User: The surface in question is a mostly nonpolar helical patch with polar and charged residues around it, running into a short loop. It belongs to a BON domain-containing protein from a Caldilineaceae bacterium, and the binder covering it is a nanobody. Here are both chains, numbered sequentially from the first residue shown.
Target sequence: MRIPFLTKRFNDNALDQCVMVSLESDGLIDVTRLAIKSDNGVITIAGRTRNVFEKKRVGNVAQQGLDAAGLRFQQIVDRIVIE
Starting nanobody: QVQLQESGGGVVGPGGSLRLACAFSGRTEKVAAWAWFRQTPGEERDFVAAIFNKNDRTSYGDFVEGRFTITRDNAKNTVNLQMNFLKPEDTADYYCAALGPKDFGGPKFYWGQGTQVTVSS

Computed backbone of the complex, before any changes:
Amino acid sequence: MRIPFLTKRFNDNALDQCVMVSLESDGLIDVTRLAIKSDNGVITIAGRTRNVFEKKRVGNVAQQGLDAAGLRFQQIVDRIVIE
Amino acid sequence: QVQLQESGGGVVGPGGSLRLACAFSGRTEKVAAWAWFRQTPGEERDFVAAIFNKNDRTSYGDFVEGRFTITRDNAKNTVNLQMNFLKPEDTADYYCAALGPKDFGGPKFYWGQGTQVTVSS
Repeated sequence: MRIPFLTKRFNDNALDQCVMVSLESDGLIDVTRLAIKSDNGVITIAGRTRNVFEKKRVGNVAQQGLDAAGLRFQQIVDRIVIE
Repeated sequence: QVQLQESGGGVVGPGGSLRLACAFSGRTEKVAAWAWFRQTPGEERDFVAAIFNKNDRTSYGDFVEGRFTITRDNAKNTVNLQMNFLKPEDTADYYCAALGPKDFGGPKFYWGQGTQVTVSS
């Protein structure tokens, strides 16, 4: 649902691509088991990681990649399940 | 460090083509991916394309719609962006970037100086 009074536009495709590129470039994250979807600047990362360290690393790398590219976003929502 | 120099920008009419080149040098053996971003004044950078060193996999921003192609030429040490069917909204400064491998400090981006593309009607 869109809130009409939030007129700021987020480039959700750029957010998705920047996160994916950052995660894949990291080398310690298996991106093939992850899905990234942004909606109005809320970036949801879902899927599976092998352990809690990888799960935490996914969030950190995503945040740092967006910051390094200078992209605005609202929040990162971690929906990753540890197998 | 990684050094990046873009070239190939210019002025072109709608529907035209340009080929951007990004010459890279320095310590590039640990670069994980090469990318193009673009930016207009007062706006955030926008993702255009990336190519990964490990497997030559590519990705593109949605606005590209099949019109651009990123390639890497290891013999010439360049990353290139072929831009076809250019539209006025493609007008921007185009930046080449190198993404290095990460430690716990997070992703590191190395940026070129940019090359201006102007699509005028």
What holds them together at the outset?

Reply: In the model, the nanobody's F47, F52 and L99 cover the target's V21, while F37 and F109 lie against its A69. Charge pairs flank them: binder E44 with target R72, and binder R57 with target E24. Structures and rankings alike are computed: they express how good the interface is predicted to be, and no experiment supports them.

User: Round 1 joins two CDR3 mutations, L99I + G106P. How does the pair compare with the start?

Reply: It is a better predicted binder and becomes the current lead. I99 still covers the target's V21, as L99 did. At 106, the glycine's backbone H-bond to target Q64 gives way to a slight touch from proline, and neighbouring P107 loses V61. A stiffer loop may help, since proline is more rigid than glycine, but the two mutations came together and neither can be credited alone.

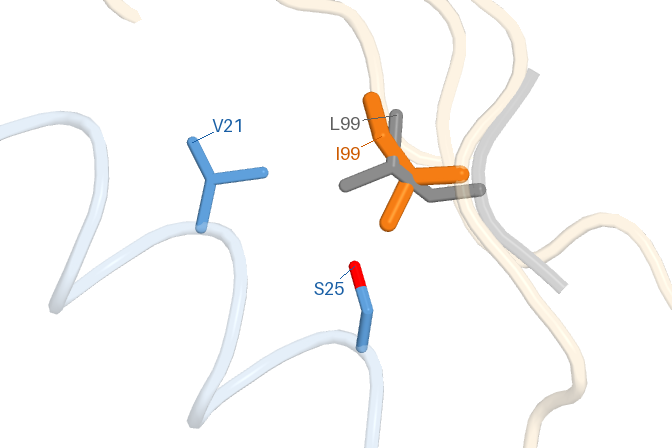
Close-up of L99I beside the target's V21 and S25, with the old side chain in gray, the new one in orange and the target's residues in blue. Here and below, any dashes link polar atoms that lie close in one sampled model; the text goes by what most predictions agree on, which may be fewer bonds.

User: Round 2 moves to CDR1 with A32N, a small nonpolar residue exchanged for a polar one. What happens?

Reply: N32 ranks lower, so A32 stays. The alanine rests against the target's S25. Asparagine keeps that contact and adds a side-chain H-bond to S25's backbone, yet the prediction still falls. Perhaps the larger, polar side chain costs more here than its new bond returns.

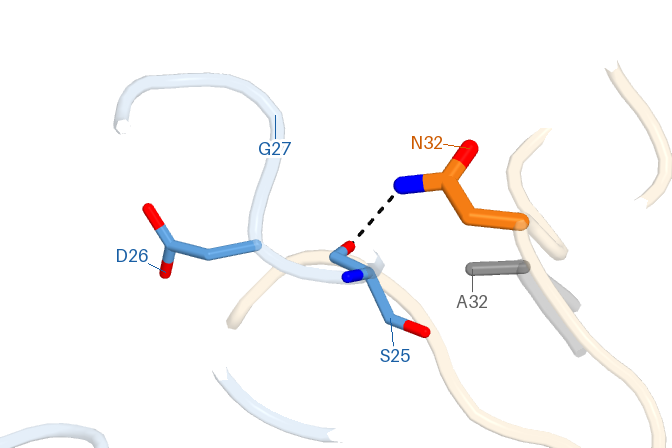
Close-up of A32N with the target's S25, D26 and G27.

User: Round 3 is F52K in CDR2, putting a positive charge near the target's E24. Does the charge pay off?

Reply: No, predicted binding is far weaker, and the lead is unchanged. F52 covers V21 and E24 on the target, whereas K52 only grazes E24. Elsewhere, binder F47 lets go of V21 and D62 loses its backbone H-bond to N13, though F109 gains C18. The likely reason is that lysine cannot replace the broad nonpolar face of phenylalanine over V21.

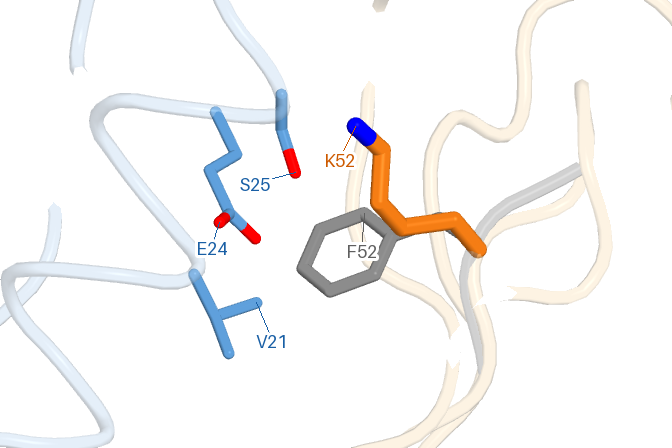
Close-up of F52K with the target's V21, E24 and S25.

User: Round 4 returns to CDR3 with I99N, trading a nonpolar side chain for an amide. How does it rank?

Reply: Far lower, so I99 remains. N99 still lies on the target's V21 and even gains an H-bond to S25. As an inference, a polar amide is a poor partner for a valine, and one extra H-bond does not make up for that.

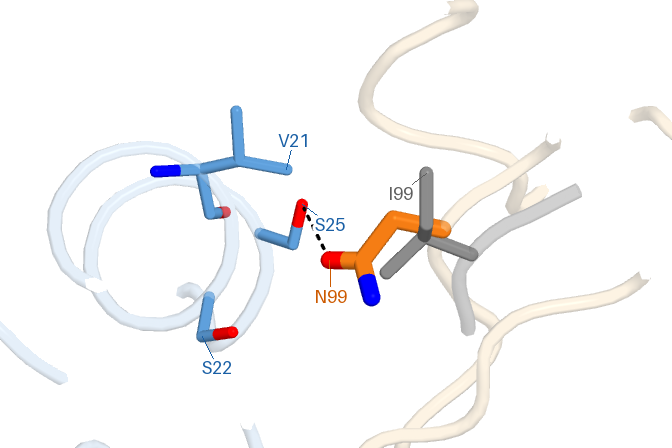
Close-up of I99N with the target's V21, S22 and S25.

User: Round 5 is F109R, near the end of CDR3. What does arginine do there?

Reply: It is predicted to bind much more weakly, and F109 is kept. The phenylalanine sits on the target's A68 and A69. With R109 the model gives no placement reliable enough to read contacts from. A charged side chain facing two alanines would be expected to fit badly, which agrees with the ranking.

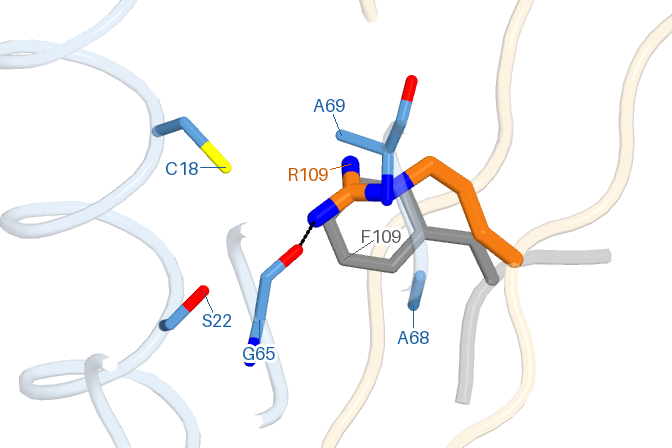
Close-up of F109R with the target's C18, S22, G65, A68 and A69.

User: Round 6 is G105E, still in CDR3, giving a bare glycine a negatively charged side chain. Any effect?

Reply: Essentially none: the two designs rank about level, and the lead keeps G105. The glycine only brushes the target's D26 and R57, and E105 has no lasting contact with the target. P107 does lose its hold on Q64. A side chain that finds no partner would be expected to matter little.

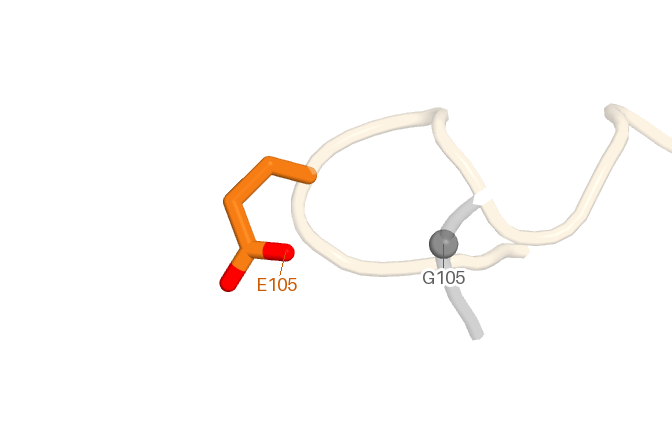
Close-up of G105E, with the old binder laid onto the new pose.

User: Round 7 is K102H, also in CDR3. Lysine becomes the smaller, aromatic histidine. Where does that land?

Reply: It is a stronger predicted binder and takes over as the current lead. K102 was only grazing the target's S25 and D26, and H102 itself settles on nothing. The changes are around it: P107 now meets S25 and D26 but leaves Q64, while F37 gains A69 and F109 loses it. These mixed shifts do not clearly explain the gain.

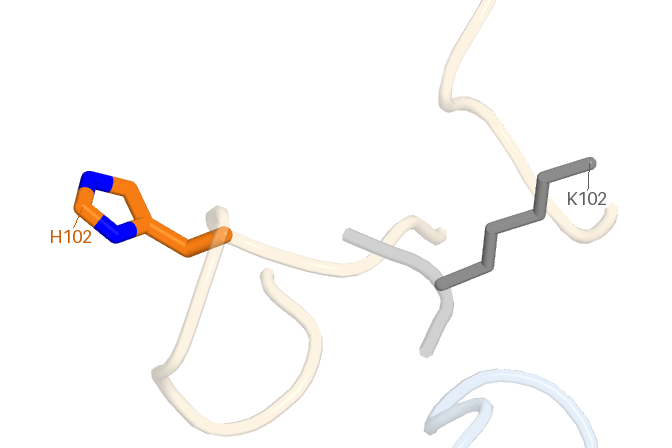
Close-up of K102H, with the old binder laid onto the new pose.

User: Round 8 goes back to CDR1 with A32V. This one stays nonpolar and adds only a little bulk. Is it tolerated?

Reply: Not according to the prediction, which puts it far below the lead, so A32 stays. V32 still touches the target's S25, but other contacts disappear: F37 with A69, E44 with L71, and P107 with S25. Since the valine is nonpolar too, its extra size is the likelier problem.

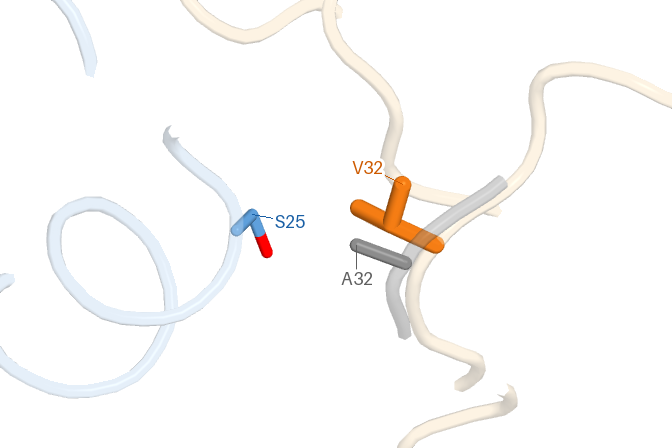
Close-up of A32V with the target's S25.

User: Round 9 is P101K, a CDR3 proline replaced by a long, charged lysine. What is its ranking?

Reply: Lower than the lead, which keeps P101. The proline has no steady contact with the target, and K101 merely skims S25. Around it, H102 gains an H-bond to D26 and P107 moves onto Q64 and G65, giving up S25 and D26, while F37 loses A69. Exchanging a rigid residue for a flexible one may unsettle the loop.

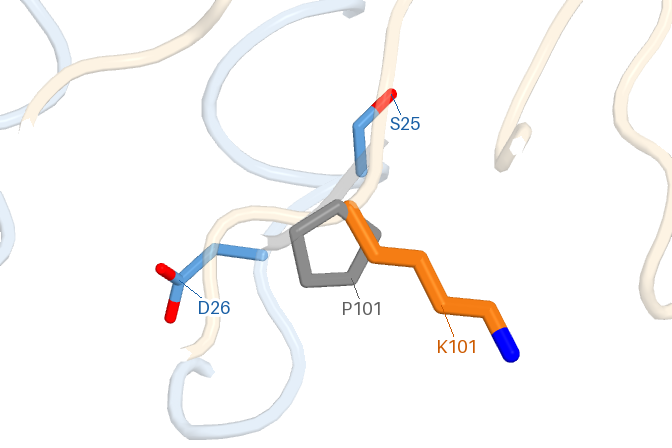
Close-up of P101K with the target's S25 and D26.

User: Round 10 is F109L, which keeps position 109 nonpolar but removes the aromatic ring. Is leucine enough?

Reply: It is a poorer predicted binder, and F109 stays. L109 still covers the target's A68, just as the phenylalanine does. Nearby, I99 loses V21, and P107 swaps S25 and D26 for Q64. The smaller side chain probably fills this spot less well than an aromatic ring.

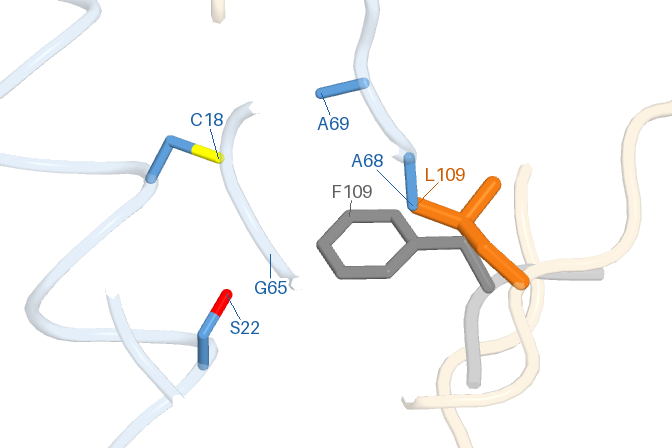
Close-up of F109L with the target's C18, S22, G65, A68 and A69.

User: Round 11 is I99F, putting a large aromatic side chain at 99. Does the added surface help?

Reply: Predicted binding is much weaker, so I99 holds. F99 touches more than before, adding the target's S22 to V21 and S25, and F109 picks up C18 and A69. But F37 loses A69, E44 loses L71 and D62 loses its H-bond to N13. Phenylalanine may simply be too big here, gaining contact locally at the expense of the rest.

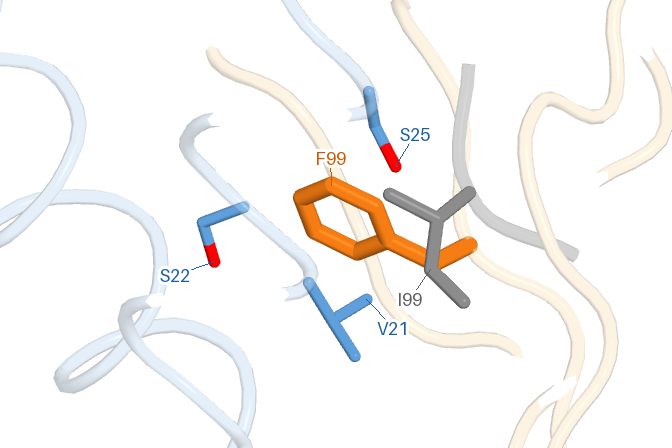
Close-up of I99F with the target's V21, S22 and S25.

User: Round 12 pairs A32L in CDR1 with P106N in CDR3. How does the double mutant do?

Reply: It ranks far lower, and the lead keeps A32 and P106. Both new residues hold the old contacts, L32 with the target's S25 and N106 with Q64. The losses are elsewhere: E44 leaves L71, and P107 exchanges S25 and D26 for Q64. Leucine's bulk may be part of it, but the pair cannot be separated.

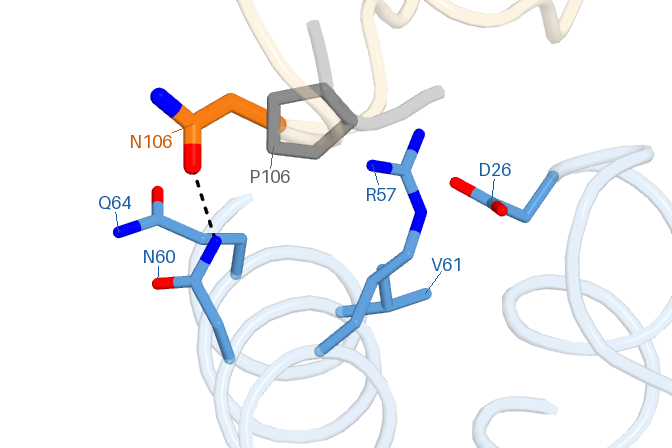
Close-up of P106N with the target's D26, R57, N60, V61 and Q64.

User: Round 13 is A32H, a polar ring at the same CDR1 position. What is the result?

Reply: Much weaker predicted binding, so alanine stays. H32 still rests on the target's S25 and adds a side-chain H-bond to its backbone. Again the bond does not rescue the design, perhaps because the space suits only a small residue.

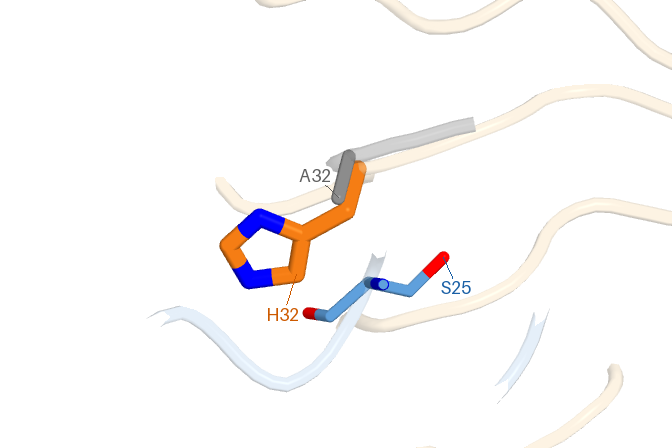
Close-up of A32H with the target's S25.

User: Round 14 is P107L in CDR3, a rigid nonpolar residue replaced by a flexible one. How does it compare?

Reply: It is predicted to bind more tightly and becomes the current lead. P107 touches the target's S25, D26 and V61; L107 lies on S22 and S25 and makes a backbone H-bond to Q64. The costs are D62's H-bond to N13 and I99's contact with V21. Leucine's longer nonpolar side chain, together with the new H-bond, may account for the gain.

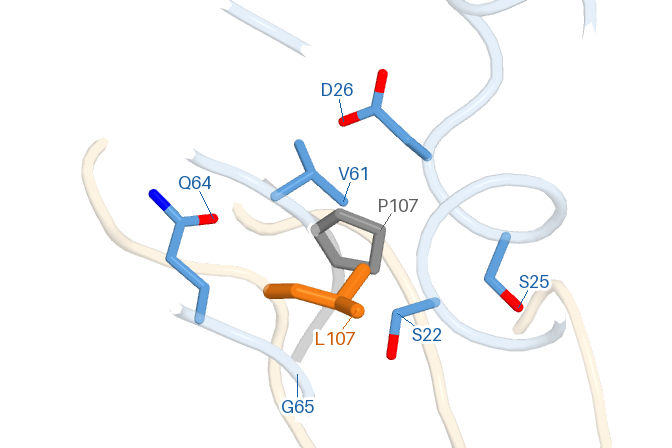
Close-up of P107L with the target's S22, S25, D26, V61, Q64 and G65.

User: Round 15 is L107I, the same atoms in a differently branched side chain. Does shape matter?

Reply: It seems to, as isoleucine ranks lower and L107 stays. I107 keeps the target's S25 but loses S22 and the backbone H-bond to Q64. E44 also leaves L71, and Y60 drops its backbone H-bond to Q17, while S59 gains an H-bond to Q17 and I99 regains V21. With size and polarity matched, the branching is the probable cause.

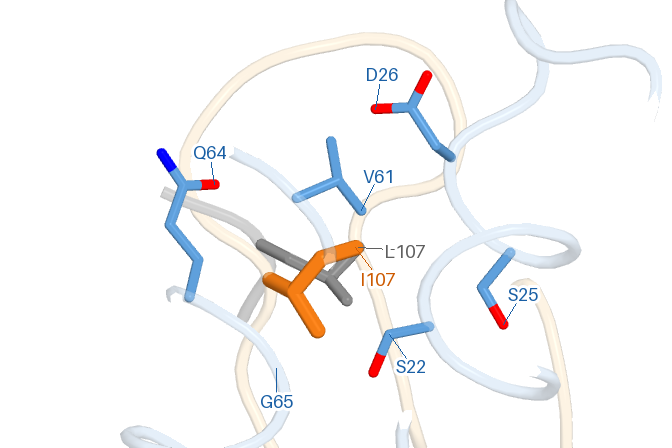
Close-up of L107I with the target's S22, S25, D26, V61, Q64 and G65.

User: Round 16 is F109K, a lysine in place of the CDR3 phenylalanine. And this one?

Reply: It is a weaker predicted binder, so F109 remains. The phenylalanine covers the target's G65 and A68, while K109 holds on to nothing. H102 gains V61 and a backbone H-bond to D26, and D62 an H-bond to N13, but E44 loses L71, P106 loses Q64 and L107 loses S22. A charged chain has little to pair with on that nonpolar surface.

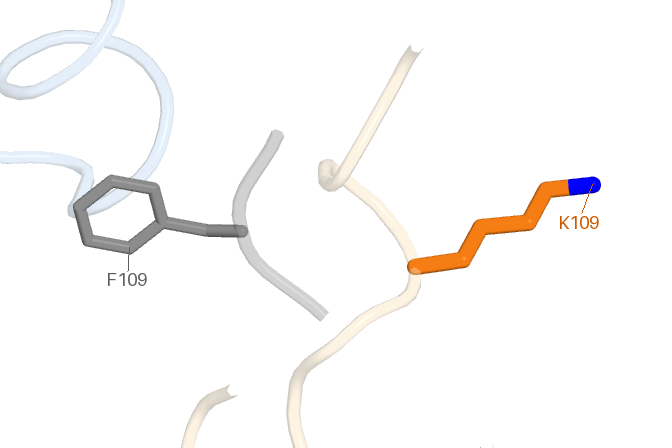
Close-up of F109K, with the old binder laid onto the new pose.

User: Which design stands at the end?

Reply: The lead from round 14, carrying L99I, G106P, K102H and P107L. It ranks far above the start.
Final nanobody: QVQLQESGGGVVGPGGSLRLACAFSGRTEKVAAWAWFRQTPGEERDFVAAIFNKNDRTSYGDFVEGRFTITRDNAKNTVNLQMNFLKPEDTADYYCAAIGPHDFGPLKFYWGQGTQVTVSS

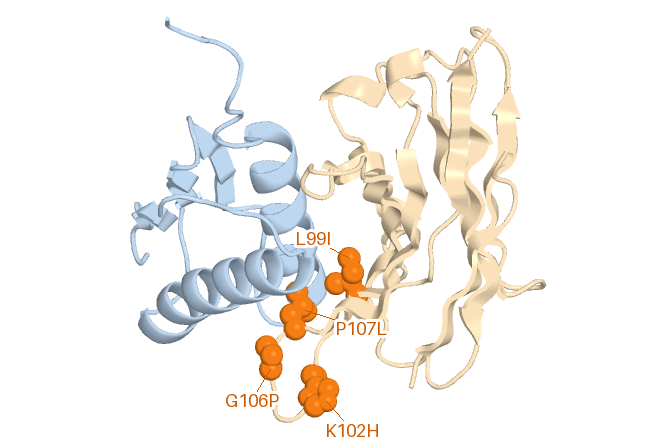
The whole final complex, with the target in pale blue, the binder in pale orange and the side chains that differ from the start as orange spheres.

User: So what does this target want from a binder?

Reply: The predictions favor nonpolar side chains of the right size over the helical patch. Position 109 wants phenylalanine over the target's G65 and A68: leucine, lysine and arginine all rank lower. Position 52 favors phenylalanine over lysine against V21 and E24. Position 99 favors isoleucine over asparagine or phenylalanine, though its advantage over leucine was only seen alongside G106P. At 107, leucine beats both proline and isoleucine.

Beside S25, position 32 should stay alanine. Asparagine, valine and histidine each rank lower, even when they add an H-bond, and leucine failed only in company with P106N. Proline is preferred to lysine at 101, histidine to lysine at 102 for unclear reasons, and 105 looks indifferent to glycine or glutamate.

At the rim, E44 with target R72, R57 with E24, and D46 with N11 are sensible to keep, though no mutation tested them. Avoid charge over the alanines, bulk beside S25, and trading nonpolar cover of V21 for a single H-bond.